User: A histidine in a proline-rich loop stands out at this site on the GAF domain of DevS/DosS, an oxygen-sensing histidine kinase from Mycobacterium tuberculosis. What makes a nanobody better against it?

Target: DLEATLRAIVHSATSLVDARYGAMEVHDRQHRVLHFVYEGIDEETVRRIGHLPKGLGVIGLLIEDPKPLRLDDVSAHPASIGFPPYHPPMRTFLGVPVRVRDESFGTLYLTDKTNGQPFSDDDEVLVQALAAAAGIAV

Starting nanobody: QVQLVESGGGLVQPGGSLRLSCAASGFPVEDGGSTWVRQAPGKGPEWIAVIYPDGETLRTDSTKGRFTISRDNAKNTLYLQMTSLKPEDTALYYCAKYFYFLFFKSYRGPGTQVTVSS

Here is the predicted structure of the unmutated complex.
């Protein structure tokens, strides 16, 4: 039931900002995964990359510095250097923390705006609002 | 507790072979993608190989096919078989769980040192 609500929020986010892919992870205070939901990823890709395992610790930019992040090209970011290429390839990125009473317990993120443009300030505001709704549901 | 612990490094002569191991605990090793990464002194990290849940693998071109990733699900362990080692392979080697969202690393171990020197 919670995961169905989180999937609906991801679907709304991807639809409203015209992103090809969307995902949300929710974690505990030790940054261990509790939930991972996504939109736009085909069966072959899911089988290949798998789900984010429950209980596995998560580190990364938005985990370590939980604030909105927009990138015109995710592959160009220094944090991407040294990691295997992805399929499907990803370029534009918008990620925001999922907060419960001002504490971050997750990340909502979108990739590949379909019109080829970078994600906008307006997109960020919309996605932050959806992340707030996710924080209430958690 | 979720952990990744590497072993099997050491000093080896050029042309030699090593097998690195990465013992996973707290989760099945086949959950999500698993990768070997190396970092030489003064350089950024460089991915070596990845194995996906379905068993497919990719290898970086820079090692020219000399390194092979594998896993043993029963032992919950990831491996890197290294052959024809060269001095430029000297680095700290570590394993990591890696998801297709490049900027999120799920976990990595402390690494095992490989030194190739005559």
């Amino acid at each position: 039931d919670l995961e169905a609500t989180l999937r609906a929020i991801v679907h709304s986010a991807t639809s409203l900002v015209d992103a090809r892919y969307g995902a949300m992870e929710v974690h505990d205070r030790q940054h261990r995964v509790l939930h991972f939901v996504y939109e736009g990823i085909d069966e072959e890709t899911v089988r290949r990359i798998g789900h984010l395992p429950k209980g596995l610790g998560v580190i990364g930019l938005l985990i370590e510095d939980p604030k909105p992040l927009r990138l015109d090209d995710v592959s160009a970011h220094p944090a991407s250097i040294g990691f295997p290429p992805y399929h499907p390839p990803m370029r534009t990125f918008l990620g925001v923390p999922v907060r419960v009473r001002d504490e971050s317990f997750g990340t909502l993120y979108l990739t590949d705006k379909t019109n080829g443009q970078p994600f906008s300030d307006d997109d960020e505001v919309l996605v932050q609002a959806l992340a707030a709704a996710a924080g209430i549901a958690v | 507790q979720v952990q990744l612990v590497e072993s099997g490094g050491g000093l080896v002569q050029p042309g030699g072979s090593l097998r690195l191991s990465c013992a996973a605990s707290g989760f099945p090793v086949e959950d999500g993608g698993s990768t070997w990464v190396r970092q030489a002194p003064g350089k950024g990290p460089e991915w070596i190989a990845v194995i996906y849940p379905d068993g497919e693998t990719l290898r970086t071109d820079s090692t020219k096919g000399r390194f092979t990733i594998s896993r043993d699900n029963a032992k919950n362990t990831l491996y890197l078989q290294m052959t024809s080692l060269k001095p430029e392979d000297t680095a700290l080697y570590y394993c990591a769980k890696y998801f297709y969202f490049l900027f999120f690393k799920s976990y990595r171990g402390p690494g095992t040192q490989v030194t190739v020197s005559s």

Advisor: Every structure and outcome here is computed, and none is confirmed by experiment. The starting binder relies mostly on CDR3, whose Phe101 lies against the target's Ala23, Phe36, Met90 and Tyr109. Numbering is sequential along each chain. Substitutions are always in the binder, and the partners they touch are the target's.

User: What do Y98R, F101R, F104Y and S106M do?

Advisor: Predicted affinity is far lower. Binder Tyr98 and Phe101 normally meet nonpolar target residues such as Phe83 and Met90, which probably suit arginine poorly. The new complex is too uncertain to confirm that.

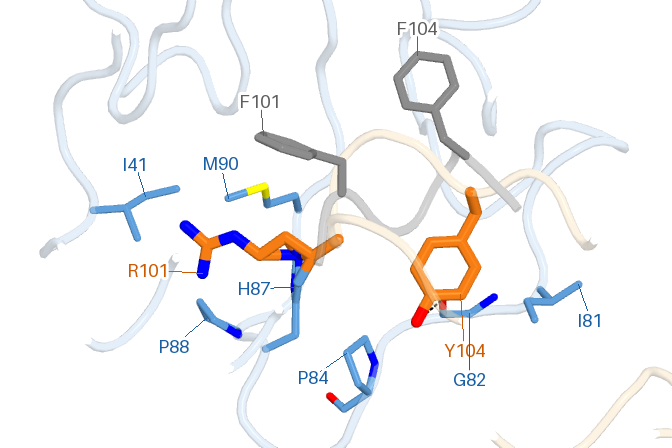
F101R and F104Y, with the old binder laid onto the new pose, old side chains gray, new ones orange and target residues, including Ile41, His87 and Met90, blue. Each close-up shows one of several predicted models, with close polar atoms joined by dashes; the description keeps to bonds found in a majority of the models.

User: And V50K, F99M, Y100K and F103W?

Advisor: This design comes out behind the start in the prediction, with no reliable placement. Binder Tyr100 lies against target Ile41, Ile49 and Met90, where burying a lysine could be costly, though any of the four substitutions may contribute.

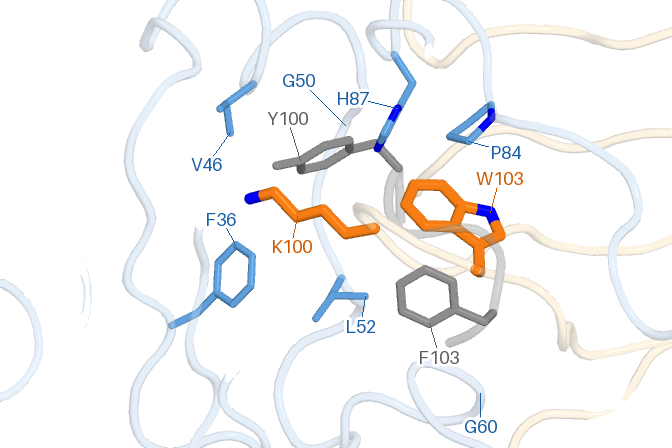
Y100K and F103W with target Phe36, Val46, Leu52 and His87.

User: What about F27T, L102Y, F104N and S106G?

Advisor: Computed binding goes down. Of the original residues, only Ser106 even grazes the target, at Ile59, and the new arrangement is uncertain, so the contacts do not explain the loss.

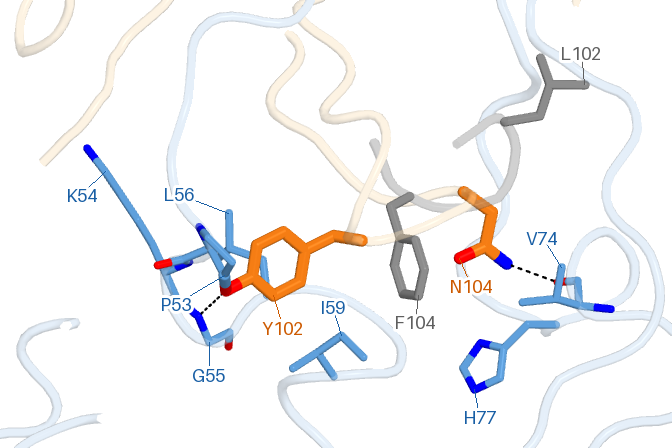
F104N and L102Y, with the old binder overlaid on the new pose, near target Leu56, Ile59 and Val74.

User: And L102A alone?

Advisor: It is predicted to be neutral. Neither leucine nor alanine at this CDR3 position holds a lasting contact. Binder Thr35 gains a hydrogen bond to target Tyr86, but the start remains the running best.

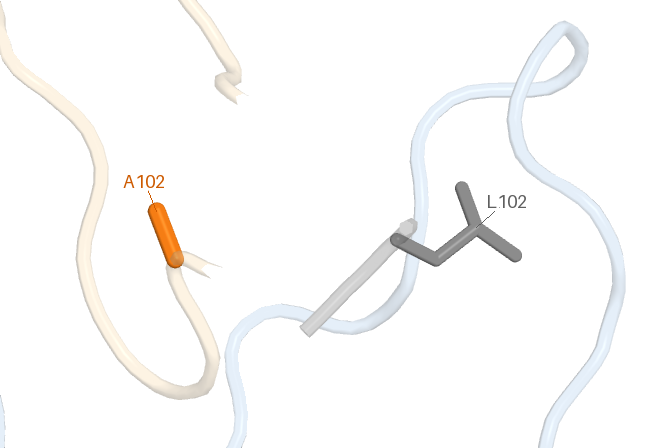
L102A, with the old binder overlaid on the new pose and no target residue close enough to draw.

User: What does Y100L do?

Advisor: It is predicted to be beneficial and becomes the running best. Leu100 in CDR3 keeps target Ile41 and Ile49, gives up Met90, adds Thr45, Val46 and His87, and forms a backbone hydrogen bond with Gly50. A smaller, branched side chain plausibly fits against this helix better than a phenol ring.

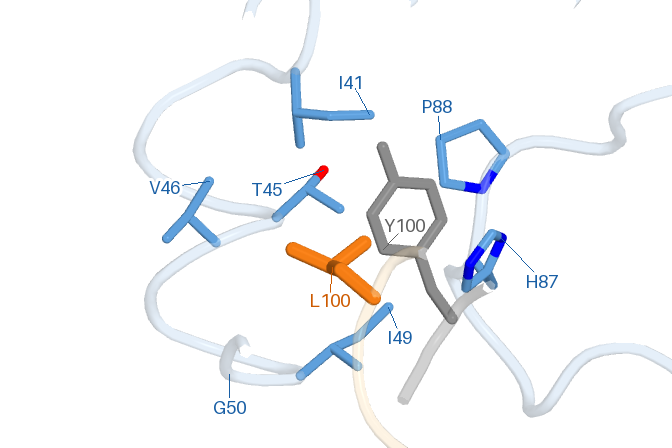
Y100L with target Ile41, Val46, Ile49 and Gly50.

User: On that background, what about P53T, Y98I, F99L and F103P?

Advisor: Predicted affinity is about the same, so none is kept. Thr53 in CDR2 hydrogen-bonds to the backbone of target Arg47 and Arg48, while Pro103 loses the old ring's contacts with Met90, Phe93 and Tyr109. Gains and losses may cancel.

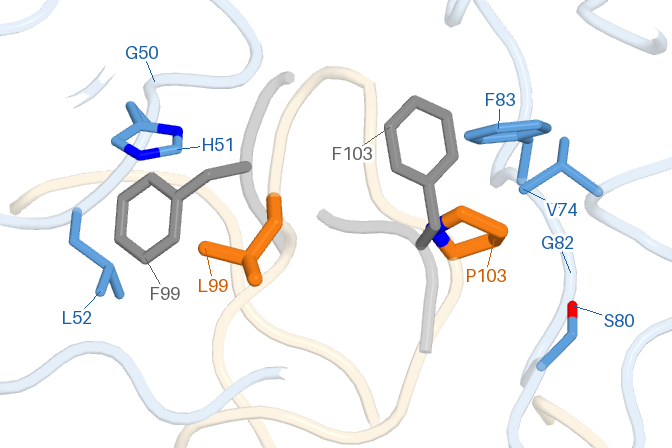
F103P and F99L with target His51, Leu52, Val74 and Phe83.

User: How do Y52M, P53D, L100M and F104Y fare?

Advisor: They come out far behind in the prediction, without a dependable pose. In the running best, Tyr52 touches target Arg48, Ile49 and Tyr86, and Phe104 now sits among Leu61, Leu69, Leu71 and Phe93. Removing the first ring or burying a hydroxyl on the second could hurt, but neither change is isolated.

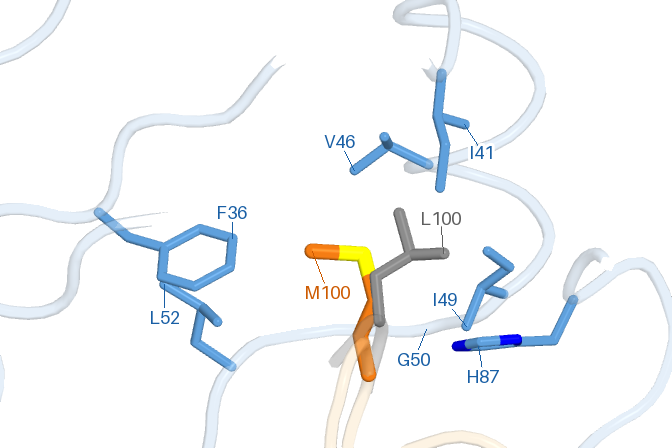
L100M with target Ile41, Val46, Ile49 and His87.

User: And G32W, V50W, F101W and F104Y?

Advisor: Computed binding goes down sharply, and the binder's position is unresolved. Every side chain grows. Phe101 already fits against target Tyr21, Gly22 and Ala23, and Val50 against Pro85, so crowding is a reasonable guess.

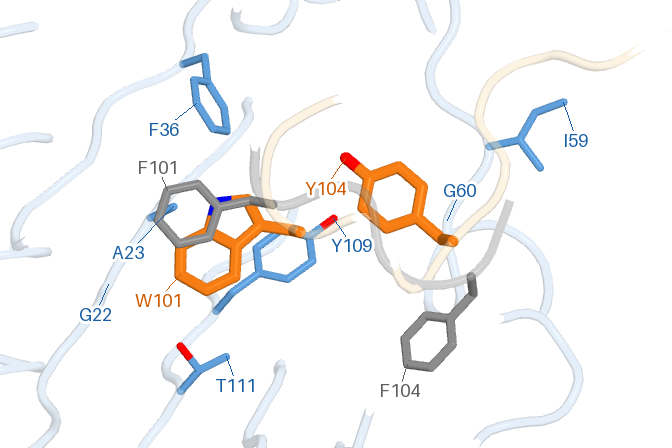
F101W and F104Y with target Gly22, Ala23, Ile59 and Tyr109.

User: What about P53F, L102V, F103Y and Y107L?

Advisor: The set is predicted to be strongly deleterious. It adds a hydroxyl where binder Phe103 meets target Val74, Phe83 and Met90, and removes the Tyr107 ring from Leu52, Leu56 and Ile59. Either might matter, but there is no trustworthy new structure to say.

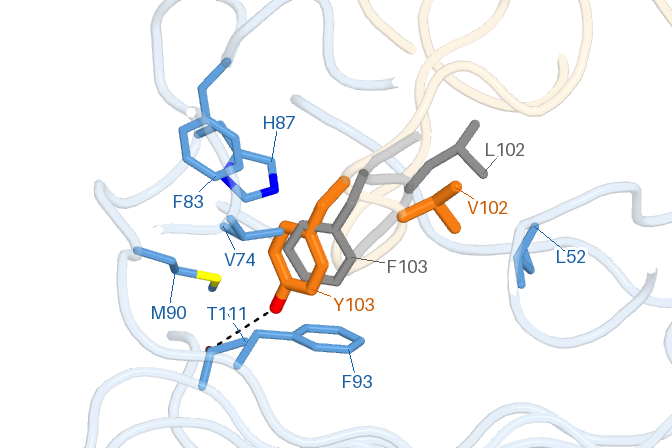
F103Y and L102V with target Val74, Phe83, Met90 and Phe93.

User: And G32Q alone?

Advisor: Computed binding holds level, and the substitution is left behind. Glutamine in CDR1 rests against target Ile49, which glycine only brushes. Meanwhile binder Tyr52 loses Ile49 and Leu100 loses Thr45 and His87, perhaps offsetting that gain.

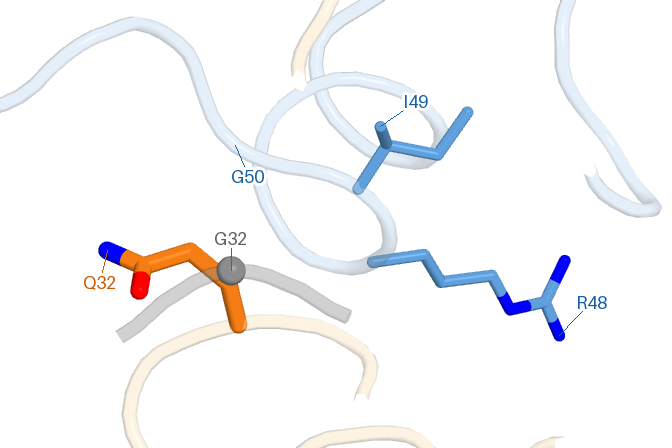
G32Q with target Arg48, Ile49 and Gly50.

User: What do P53T, Y98L, L102A and K105L do?

Advisor: Predicted affinity is higher, and all four join the running best. Thr53 offers a hydroxyl and a backbone NH that proline lacks, and bonds to the backbone of target Arg47 and Arg48. Ala102 trades contact with Ile59 for a backbone hydrogen bond to His87. Leu98 and Leu105 touch the target only lightly, and the Lys105 salt bridge to Glu64 disappears. The new hydrogen bonds may help, but P53T and L102A each also appear in a neutral design, so credit belongs to the set.

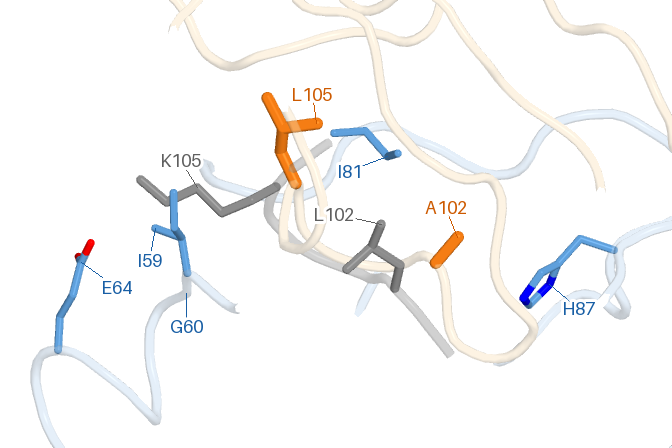
K105L and L102A with target Ile59, Glu64, Ile81 and His87.

User: From there, what about V29I, G32Q, G33A and F103G?

Advisor: Predicted affinity is lower. Gly103 keeps a backbone bond to target Ile81 but loses the ring's contacts with Val74, Phe83, Met90, Phe93, Tyr109 and Thr111. Small CDR1 gains, Gln32 against Gly50 and Ala33 against Ile49, apparently do not compensate.

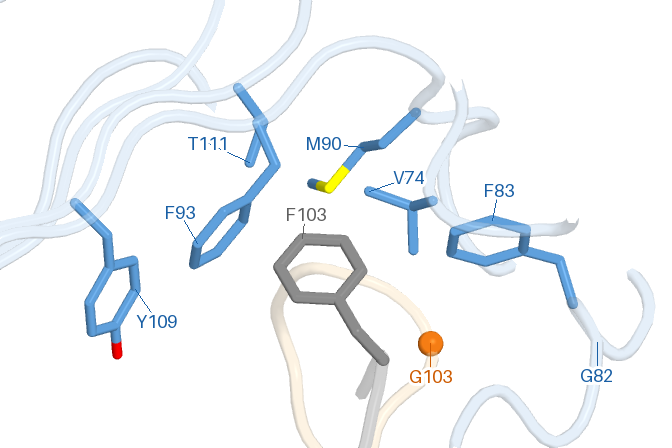
F103G with target Val74, Phe83, Phe93 and Tyr109.

User: And G32Q, S34T, F103G and S106D?

Advisor: This design is predicted to be neutral and is not kept. The same ring contacts vanish, while Gln32 hydrogen-bonds to the backbone of target His51 and position 106 swaps its bonds to Ile59 for contact with Leu52. The cost of losing Phe103 seems to depend on what accompanies it.

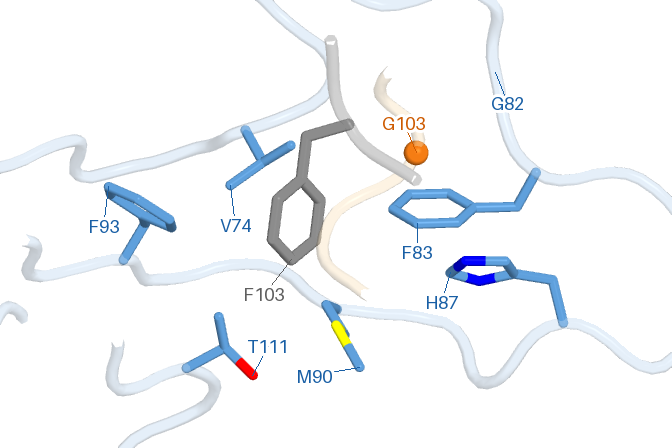
F103G with target Val74, Phe83, His87 and Met90.

User: How about T53M, E56I, L100V and F103L?

Advisor: Computed binding is essentially unchanged, and the running best stands. Val100 keeps target Tyr38, Ile41, Val46 and Ile49, Leu103 retains part of the ring's patch, and Met53 keeps a backbone bond to Arg48. Binder Glu56's salt bridge to Arg48 is lost, which suggests it is not essential.

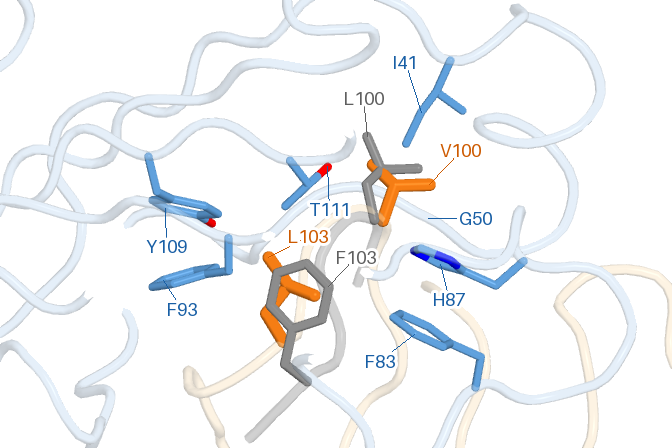
L100V and F103L with target Ile41, Gly50, Phe83 and Tyr109.

User: What about G33A, L58Y, F103G and S106D?

Advisor: The design probably comes out behind in the prediction. Ala33 adds contact with target Ile49, and Tyr58 in CDR2 adds a hydrogen bond to Tyr86. These may fall short of repaying the missing Phe103 ring.

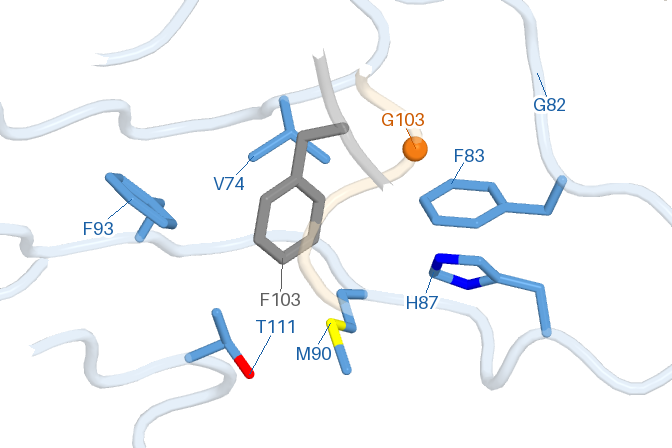
F103G with target Val74, Phe83, Met90 and Phe93.

User: And G33A, F99G, F103G and S106D?

Advisor: Computed binding goes up slightly, making this the running best. The Ala33 methyl meets target Ile49, Gly99 exchanges contact with Leu52 for a backbone hydrogen bond to His87, and Asp106 keeps a backbone bond to Ile59. Gly103 merely skims Ala79 and Ser80. Two glycines may let CDR3 settle differently, although the comparison with the previous design does not isolate F99G, because position 58 differs too.

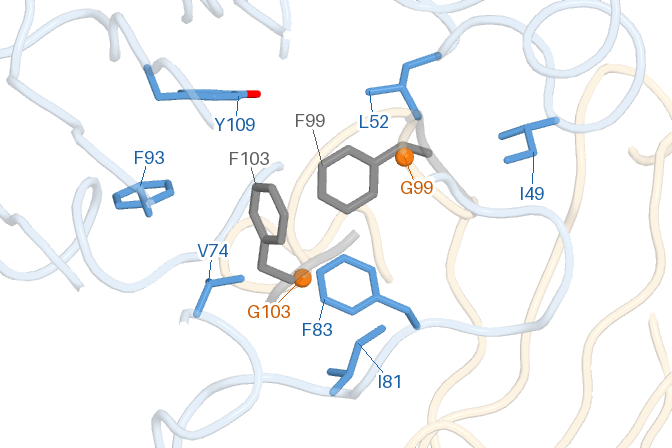
F103G and F99G with target Ile49, Leu52, Val74 and Phe83.

User: What do A33R, Y52Q, L98F and F101W do?

Advisor: Predicted affinity is far lower, and no credible complex emerges. Binder Ala33, Tyr52 and Leu98 all gather around target Ile49, while Phe101 is enclosed by Tyr21, Tyr38, Met90 and their neighbours. Extra bulk or the lost tyrosine ring could disrupt these fits.

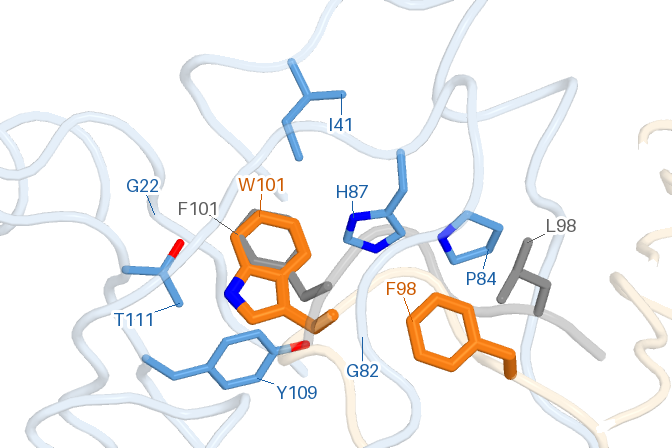
F101W and L98F with target Gly22, Ile41, Pro84 and Tyr109.

User: Which design is best overall?

Advisor: It is the one carrying G33A, P53T, Y98L, F99G, Y100L, L102A, F103G, K105L and S106D. It comes out far ahead of the start in the prediction, with moderate confidence in its modelled interface.

Final nanobody: QVQLVESGGGLVQPGGSLRLSCAASGFPVEDGASTWVRQAPGKGPEWIAVIYTDGETLRTDSTKGRFTISRDNAKNTLYLQMTSLKPEDTALYYCAKLGLFAGFLDYRGPGTQVTVSS

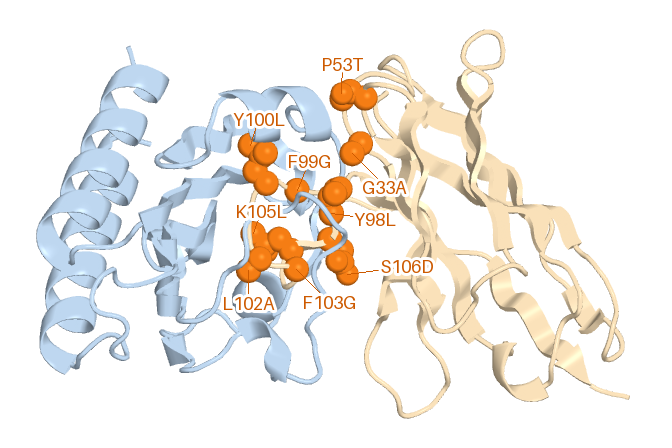
The whole final complex, with the target pale blue, the binder pale orange and side chains that differ from the start as orange spheres.

User: So what does this target want from a binder?

Advisor: The predictions favor a CDR3 with well-sized hydrophobic anchors. Leucine at 100, against target Tyr38, Val46 and Ile49, is the only gain traced to a single substitution, and valine is tolerated in combination. Binder Phe101 fills the pocket around target Tyr21, Met90 and Tyr109, and Phe104 the one around Leu61, Leu71 and Phe93. Binder Leu105 and Tyr107 cover the surface around target Val58. Small residues at 99, 102 and 103 work together between the anchors, though glycine at 103 brings no predicted gain in designs that keep Phe99.

Outside CDR3, the favored design places Ala33 against target Ile49, bonds Thr53 to the backbone of Arg47 and Arg48, and sets Tyr52 between Arg48 and Tyr86. Its framework Trp47 lies along the target loop from Ile81 to Pro85.

The predictions disfavor designs with a positive charge at 98, 100 or 101, tryptophan at 101, a more polar residue at 104, or a replacement for Tyr52. Each of those warnings comes from combined substitutions, so the individual causes remain inferences.